An antibody against this SHOCT domain-containing protein from Sphingobacteriaceae faces a small, largely helical surface on which charged and hydrophobic side chains lie close together. Its loops must cover the hydrophobic groups without stranding the charges away from water. All structures and effects described here are computed, with predicted complexes judged at their interface, and none is measured.

Target sequence: MDRILFPRSNFDDLRNCPIDKLEEDISRTSIRLKLQGNLATDHDRERYKQELDKLSVFKYISQLRKGKLSYEDFNQKVELTS

Starting antibody Fv: VH: QVQLVQSGAEVKKPGSSVKVSCKASGGNFRRLDISWVRQAPGQGLEWMGWILPGYGYPNYAQKFQGRVIITADESSNTAYMELNSLKSEDTAVYYCAKEYQEYFDGIVFLFVYAFDIWGQGTMVTVSS VL: DIVLTQTPLSLPVSLGDQASISCRSSQSLLISEDNTELHWYLQKPGQSPKLLIYKVSNRLSGVPDRFSGSGSGTDFTLKISRVEAEDLGVYFCSQGLYGNYITFGAGTKLELK

A model of the two together, with the target as the first chain:
């Protein structure tokens, strides 16, 4: 499985924001994914995959901040881009 | 801690409708994903649709689109499934079930499309 | 619709045996790492289904560690290391790829020889 590409600037913001803001972002993204309707086209399914990947990265950042995930393990899952 | 209690068994004639209730206790009803799943005698499980009560918009399996109405009443913590134009092949046990919320860091519940709490089931028999 | 094919449909065992149940999906369930919506249930006679394992390999709280799940893509397996009497019943796999196409396998009946 390829690493998830994620912008470094967004990573830096989420790493340093109040934790309850990150947790709200996780909750909102989870709800948005749940409420998506019929995913009929390849474009719709690709957008769904991108949101799912974003949710995964938010969760990994939360785990990283709480010491539940090492930076080494994070880097095996996520590639930070410029 | 979430419990789901369903209304009692029903006997219906073809062409009629049935409305099954599912009362939830425990948890935050607005954030419970309530699905309806049926099981015909000696058969497997068939997903019918879900509702997230706080958002009010159900999602239906294509097979049941146009025949099923799933609703939720926050004031009574009760979800409902109404199935119209009943046929003998609709004879089944109808379950409501709660989507598993994967616990993430104490505050955030993430949805998983699996059902960890089930109602006791409601037998609906459709016969002439 | 995504079809889940379980094998075997009936699995006779003696208590203490290892049991292995297969679930094959008609299309890949891989959408992203850690997000494979493949789940396992046990239904005992006269009871509602009970979730055992979610997302391939995660045991629900209270499920004994003799249950394990594995697989990826299209091929998934539930194993019971030492069957006990309370493990008898019908096992179902289910999938929720994209969240709006939930389907179940036909079931595997775990029963005594």
């Amino acid at each position: 499985m390829d690493r998830i590409l994620f912008p470094r600037s967004n990573f830096d913001d989420l790493r340093n924001c109040p934790i309850d803001k990150l947790e709200e972002d996780i909750s909102r993204t989870s709800i948005r994914l749940k409420l998506q309707g019929n995913l009929a086209t390849d474009h719709d399914r690709e957008r769904y995959k991108q949101e799912l990947d974003k949710l995964s990265v938010f969760k990994y950042i939360s785990q990283l901040r709480k010491g539940k995930l090492s930076y080494e393990d994070f880097n095996q899952k996520v590639e930070l881009t410029s | 801690q979430v419990q789901l209690v369903q209304s009692g068994a029903e006997v219906k004639k073809p062409g009629s409708s049935v409305k099954v209730s599912c009362k939830a206790s425990g948890g935050n009803f607005r954030r419970l994903d309530i699905s309806w799943v049926r099981q015909a005698p000696g058969q497997g499980l068939e997903w019918m649709g879900w509702i997230l009560p706080g958002y009010g918009y159900p999602n239906y399996a294509q097979k049941f689109q146009g025949r099923v109405i799933i609703t939720a009443d926050e004031s009574s913590n009760t979800a409902y499934m109404e199935l119209n134009s009943l046929k003998s092949e609709d004879t089944a046990v109808y379950y409501c079930a709660k989507e598993y919320q994967e616990y993430f860091d104490g505050i955030v519940f993430l949805f998983v499309y699996a059902f960890d709490i089930w109602g006791q089931g409601t037998m609906v028999t459709v016969s002439s | 619709d995504i079809v889940l094919t379980q094998t075997p449909l009936s699995l006779p065992v003696s208590l203490g045996d290892q049991a292995s149940i297969s679930c094959r999906s008609s299309q890949s369930l891989l959408i992203s790492e850690d997000n494979t919506e493949l789940h396992w249930y046990l239904q005992k006679p006269g009871q509602s289904p009970k979730l055992l394992i979610y997302k391939v390999s995660n045991r629900l709280s209270g499920v004994p560690d003799r249950f394990s799940g594995s697989g990826s893509g299209t091929d998934f397996t539930l194993k019971i290391s030492r069957v006990e009497a309370e493990d008898l019943g019908v096992y179902f796999c289910s999938q929720g790829l994209y969240g709006n196409y939930i389907t179940f396998g036909a079931g595997t009946k775990l029963e005594l020889k």

Numbering is sequential along each chain. Every step mutates the incumbent, the best design so far, and is compared with it.

What happens with isoleucine in place of light-chain Glu33, in CDR-L1? The mutation is predicted to be helpful and is carried forward. Glutamate forms a salt bridge with target Lys77, whereas isoleucine rests against that lysine and Met1. Neighboring light-chain Ser32 also gains a hydrogen bond to target Asp53. Nonpolar contact may be worth more here than an ion pair that competes with water.

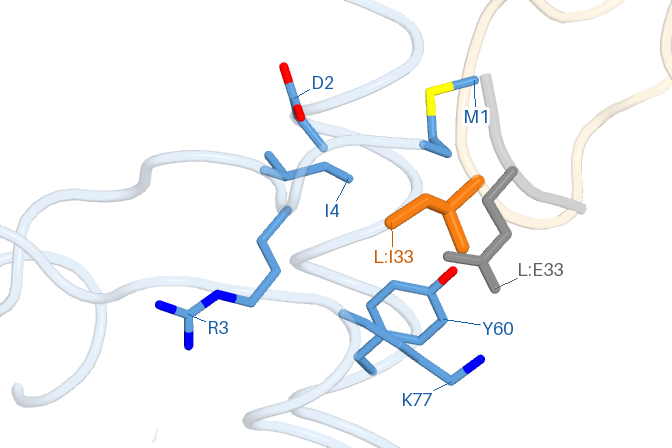
Isoleucine (new, orange) in place of light-chain Glu33 (old, gray), with target residues in blue, including Met1, Tyr60 and Lys77. Only one of the repeated predictions is pictured each time, with dashes for its possible hydrogen bonds; some don't hold up in repeat predictions, and the text doesn't count them.

How does glutamine fare in place of light-chain Ile33? It is predicted to be harmless but no improvement, so isoleucine stays. Glutamine keeps the contacts with target Met1 and Lys77, reaches Ile4, and hydrogen-bonds to the backbone of Asp2 and Lys77. The position evidently accepts an uncharged polar group too.

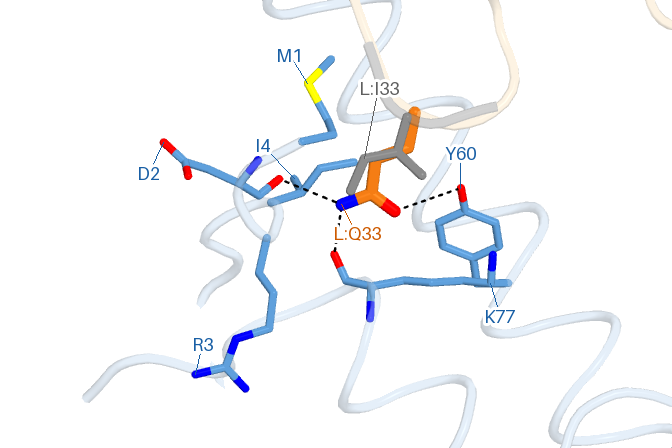
Glutamine in place of light-chain Ile33, near target Met1, Asp2, Ile4 and Lys77.

What follows from leucine in place of both heavy-chain Phe104 and light-chain Ile31? The calculation favors the pair, and both join the incumbent. In CDR-H3, phenylalanine lies against target Ile26, Lys59, Ser62 and Gln63, while leucine only grazes the first two. In CDR-L1, Leu31 meets the same target residues as isoleucine: Tyr48, Lys49 and Leu52. These contacts do not explain the gain, and neither mutation can be credited alone.

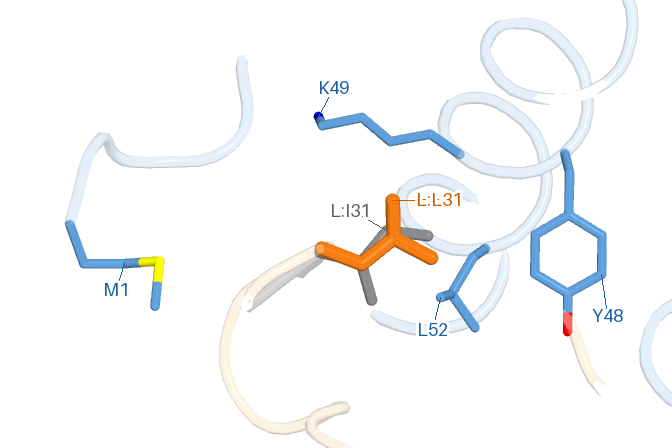
Leucine in place of light-chain Ile31, with target Met1, Tyr48, Lys49 and Leu52.

What does tyrosine do in place of light-chain Ile33? It is predicted to be harmful. Isoleucine here touches target Met1, Ile4 and Lys77. Tyrosine trades Ile4 for Gln76 and hydrogen-bonds to the backbone of Met1 and Gln76, but light-chain Ser32 loses contact with target Leu52. The large ring may shift the loop at a cost that the new bonds cannot repay.

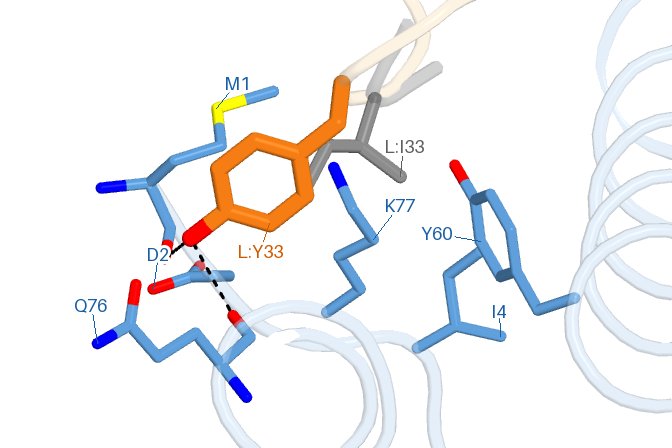
Tyrosine in place of light-chain Ile33, near target Met1, Ile4, Gln76 and Lys77.

How does the design respond to valine in place of light-chain Tyr98, in CDR-L3? The calculation disfavors it. Tyrosine spans target Leu39, Arg45 and Tyr48, but valine reaches only Leu39. Contacts also disappear between light-chain Leu31 and target Leu52, and between heavy-chain Phe109 and target Ile31. A broad ring probably covers this patch better than a short, branched side chain.

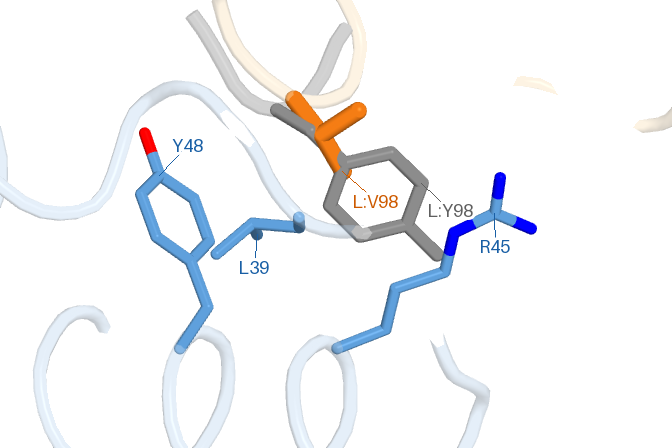
Valine in place of light-chain Tyr98, with target Leu39, Arg45 and Tyr48.

What comes of glutamate in place of both heavy-chain Asp105 and light-chain Tyr98? Together they are predicted to be very harmful. Asp105, in CDR-H3, forms salt bridges with target Lys66 and Lys68, despite lying near the like charge of Glu23. The longer glutamate still touches Lys66 but makes neither bridge. Glu98 keeps target Leu39 and pairs with Arg45, yet loses Tyr48. Lost ion pairs and the missing ring could both contribute, in unknown shares.

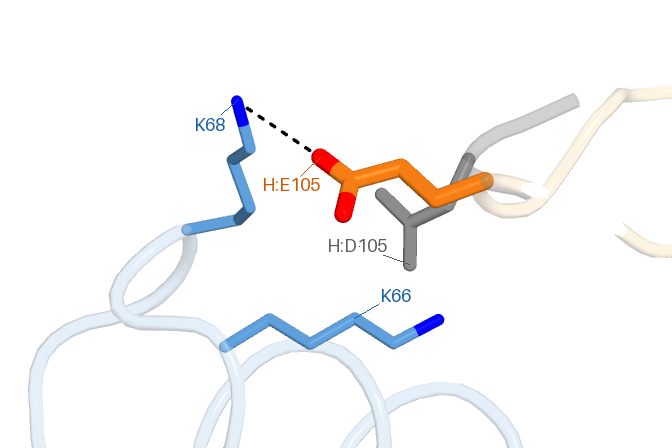
Glutamate in place of heavy-chain Asp105, with target Lys66 and Lys68.

What about phenylalanine in place of heavy-chain Leu110, with isoleucine in place of light-chain Leu30? The predicted effect is neutral, and the incumbent stands. Leu110, in CDR-H3, touches target Ile26, Leu55 and Lys59, while phenylalanine retains only Lys59. Ile30, in CDR-L1, gives up leucine's contact with target Met1. Elsewhere, heavy-chain Leu104 gains target Gln63 and light-chain Tyr98 loses target Tyr48. Some shuffling of contacts seems to be tolerated.

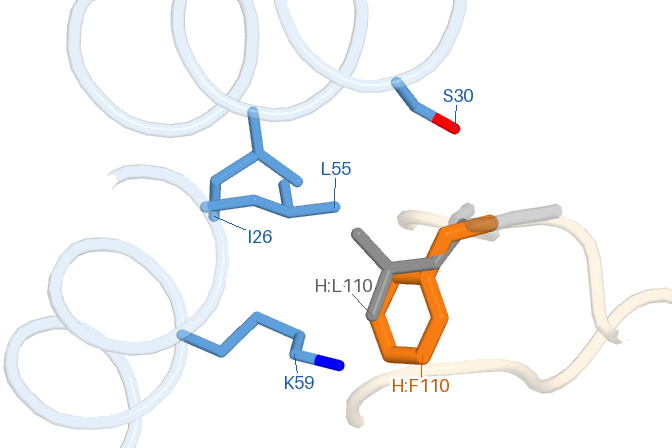
Phenylalanine in place of heavy-chain Leu110, with target Ile26, Ser30, Leu55 and Lys59.

How do methionine in place of heavy-chain Leu52 and threonine in place of heavy-chain Phe109 perform? They are predicted to be harmless, without a gain, and are not kept. In CDR-H2, leucine only brushes target Lys34 and Leu35, while methionine settles against Lys34. In CDR-H3, position 109 moves from target Ile31 to Ile26 and Lys59, as heavy-chain Val108 and Leu110 let go of Ile26. The loop appears to redistribute its contacts to little net effect.

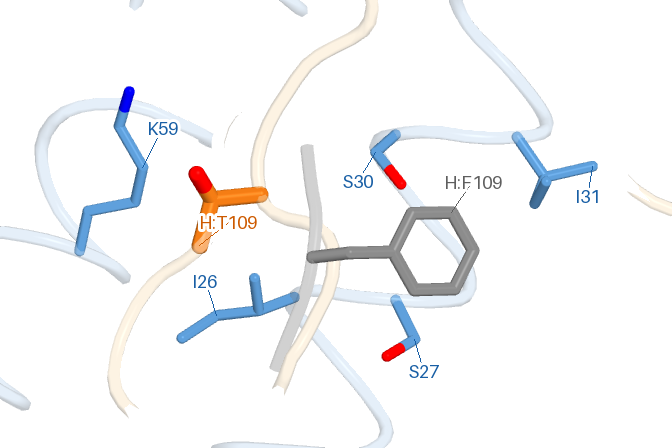
Threonine in place of heavy-chain Phe109, with target Ile26, Ser30, Ile31 and Lys59.

What results from phenylalanine in place of heavy-chain Leu104, with glycine in place of light-chain Ile33? The calculation strongly disfavors the combination. Phenylalanine recovers its broader contact with target Ile26, Lys59, Ser62 and Gln63, though heavy-chain Leu110 loses Ile26. Glycine abandons target Met1, Ile4 and Lys77 and merely skims Ser56 and Tyr60. Removing that side chain plausibly leaves a gap and loosens CDR-L1, but this step cannot separate the two mutations.

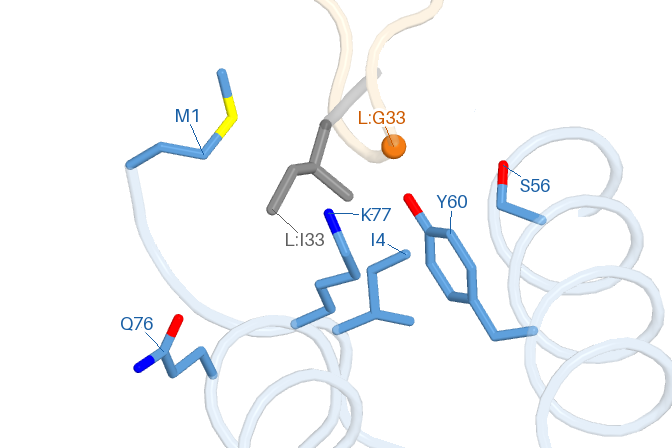
Glycine in place of light-chain Ile33, with target Met1, Ile4, Ser56, Tyr60 and Lys77.

What is the effect of leucine in place of light-chain Tyr101, in CDR-L3? It makes little predicted difference, so tyrosine remains. The hydrogen bond to target Asn38 disappears, and leucine makes only a glancing contact with Arg45. That bond appears dispensable, perhaps because water can satisfy the asparagine instead.

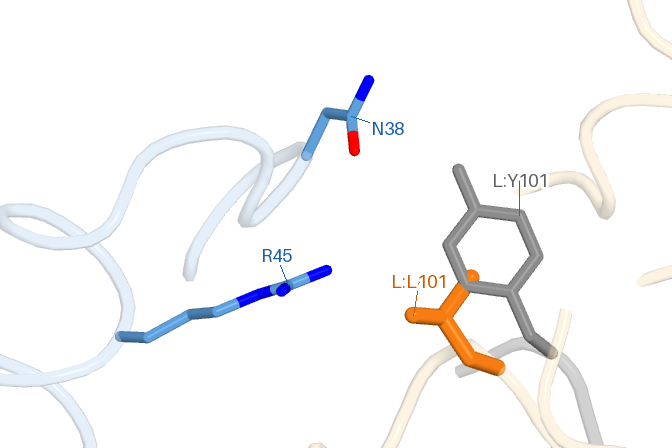
Leucine in place of light-chain Tyr101, with target Asn38 and Arg45.

Where does aspartate in place of light-chain Leu30 leave the design? This mutation is predicted to be helpful and enters the incumbent. Both side chains touch target Met1. Meanwhile, heavy-chain Phe109, Leu110 and Phe111 lose contacts with target Ile31, Ile26 and Ser30, respectively. Nothing in these changes accounts for the improvement, and no new salt bridge appears.

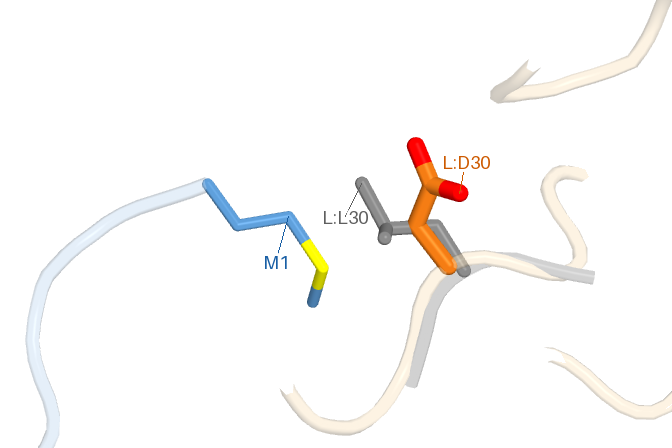
Aspartate in place of light-chain Leu30, beside target Met1.

What happens with tyrosine in place of light-chain Glu37 and lysine in place of light-chain Gly96? The pair is favored by the calculation, and both are carried forward. Neither original residue has a steady target contact. Tyr37, in CDR-L1, lightly touches target Leu52, and Lys96, in CDR-L3, hydrogen-bonds to target Tyr48. Heavy-chain Trp50, Leu110 and Phe111 also gain contacts with target Leu35, Lys59 and Ser30, respectively. The new bond and a closer overall fit may both help, though the credit is shared.

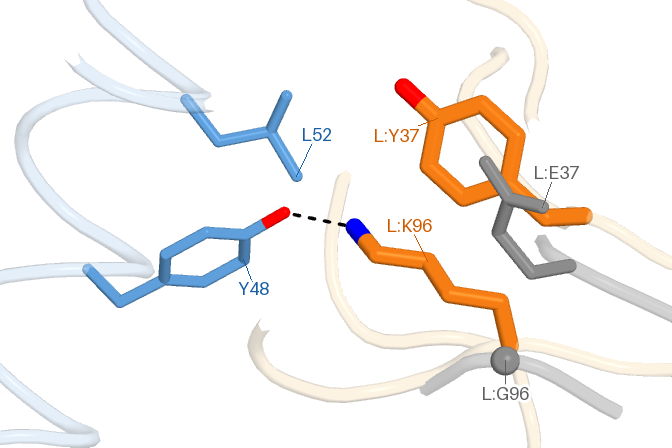
Lysine in place of light-chain Gly96 and tyrosine in place of light-chain Glu37, with target Tyr48 and Leu52.

How does isoleucine fare in place of both heavy-chain Tyr57 and Phe109? The calculation finds no real change, and the incumbent holds. Position 57, in CDR-H2, touches target Leu35 with either side chain. Ile109 makes a backbone hydrogen bond to target Ser30, which phenylalanine only grazes. Gains and losses elsewhere seem to cancel: heavy-chain Asp105 regains its bridge to target Lys68, for example, while heavy-chain Tyr55 loses target Leu35.

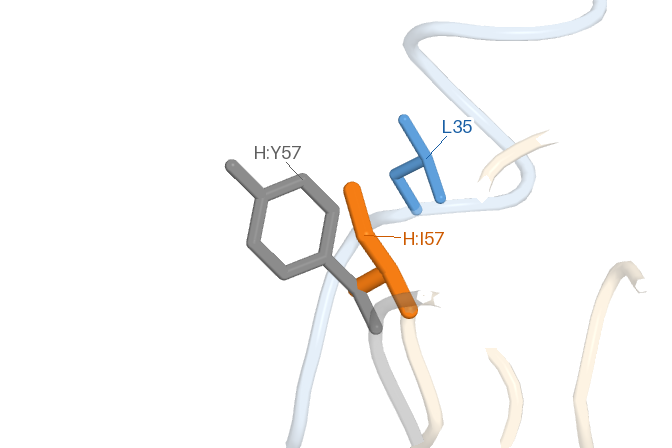
Isoleucine in place of heavy-chain Tyr57, beside target Leu35.

What do isoleucine in place of heavy-chain Tyr100 and alanine in place of light-chain Leu60 bring? They are predicted to be harmful. Neither position, in CDR-H3 and CDR-L2 respectively, steadily touches the target before or after. Heavy-chain Leu104 loses target Ile26, while light-chain Leu31 gains target Leu52. Direct contacts offer little explanation, though one or both original residues may support the shape of the loops.

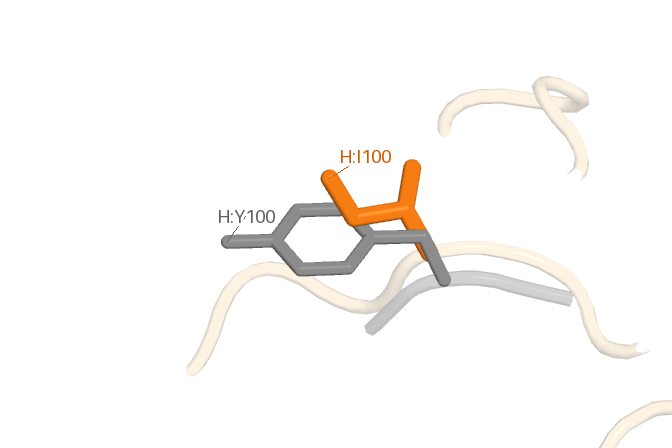
Isoleucine in place of heavy-chain Tyr100, with no target residue close enough to draw.

What follows from glutamate in place of light-chain Ile33, with glycine in place of light-chain Lys96? These returns to the starting residues are strongly disfavored by the calculation. Isoleucine now touches target Met1, Arg3 and Lys77, with a backbone hydrogen bond to Tyr60. Glutamate keeps Met1 and restores the Lys77 salt bridge but loses Arg3 and Tyr60, and light-chain Ser32 again lacks its bond to target Asp53. Glycine cannot bond to target Tyr48, although heavy-chain Tyr113 now does. The result agrees with the first step but does not isolate the value of Lys96.

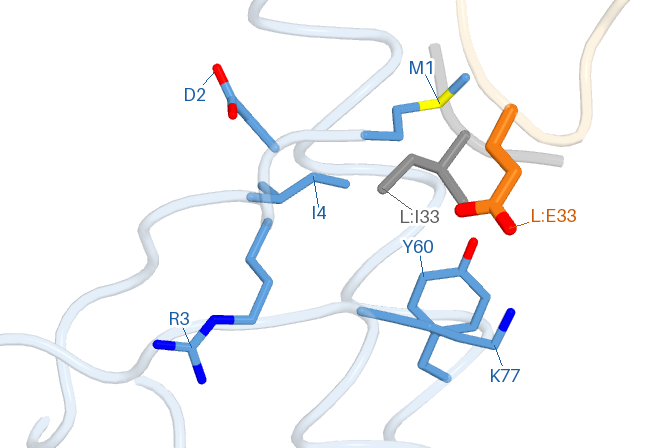
Glutamate in place of light-chain Ile33, with target Met1, Arg3, Tyr60 and Lys77.

The best design overall comes from the twelfth step and carries heavy-chain Leu104 with light-chain Asp30, Leu31, Ile33, Tyr37 and Lys96. The calculation favors it far above the start and models its interface with confidence.

Its sequence: VH: QVQLVQSGAEVKKPGSSVKVSCKASGGNFRRLDISWVRQAPGQGLEWMGWILPGYGYPNYAQKFQGRVIITADESSNTAYMELNSLKSEDTAVYYCAKEYQEYLDGIVFLFVYAFDIWGQGTMVTVSS VL: DIVLTQTPLSLPVSLGDQASISCRSSQSLDLSIDNTYLHWYLQKPGQSPKLLIYKVSNRLSGVPDRFSGSGSGTDFTLKISRVEAEDLGVYFCSQKLYGNYITFGAGTKLELK

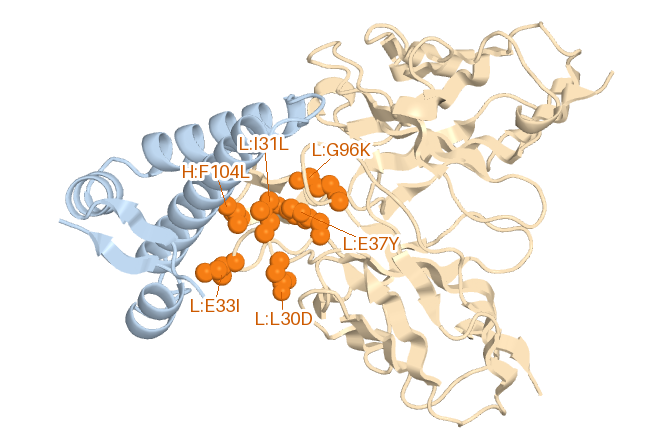
The final complex, with the target pale blue, the antibody pale orange and side chains that differ from the start as orange spheres.

The predictions favor a medium-sized, uncharged side chain, isoleucine or glutamine, at light-chain position 33 against target Met1 and Lys77, and tyrosine at light-chain 98 over target Leu39 and Arg45. They also favor aspartate at light-chain 30 and, as pairs, light-chain Tyr37 with Lys96 and heavy-chain Leu104 with light-chain Leu31.

The modelled interface also rests on groups that no step alters. Heavy-chain Asp33 and Glu99 pair with target Lys34, which heavy-chain Trp50, Phe111 and Tyr113 surround. Light-chain Ser32, Asp34 and Asn35 supply polar partners for target Asp53, Tyr60, Lys77 and Ser56.

The predictions argue against glutamate or tyrosine at light-chain 33 and valine at light-chain 98. Combined mutations also counsel caution about glycine at light-chain 33, glutamate at light-chain 98, lengthening heavy-chain Asp105 opposite target Lys66, and trimming residues that lie off the interface. On this target, an added salt bridge or hydrogen bond is not enough to win the calculation's favor, especially where it displaces well-fitted nonpolar contact.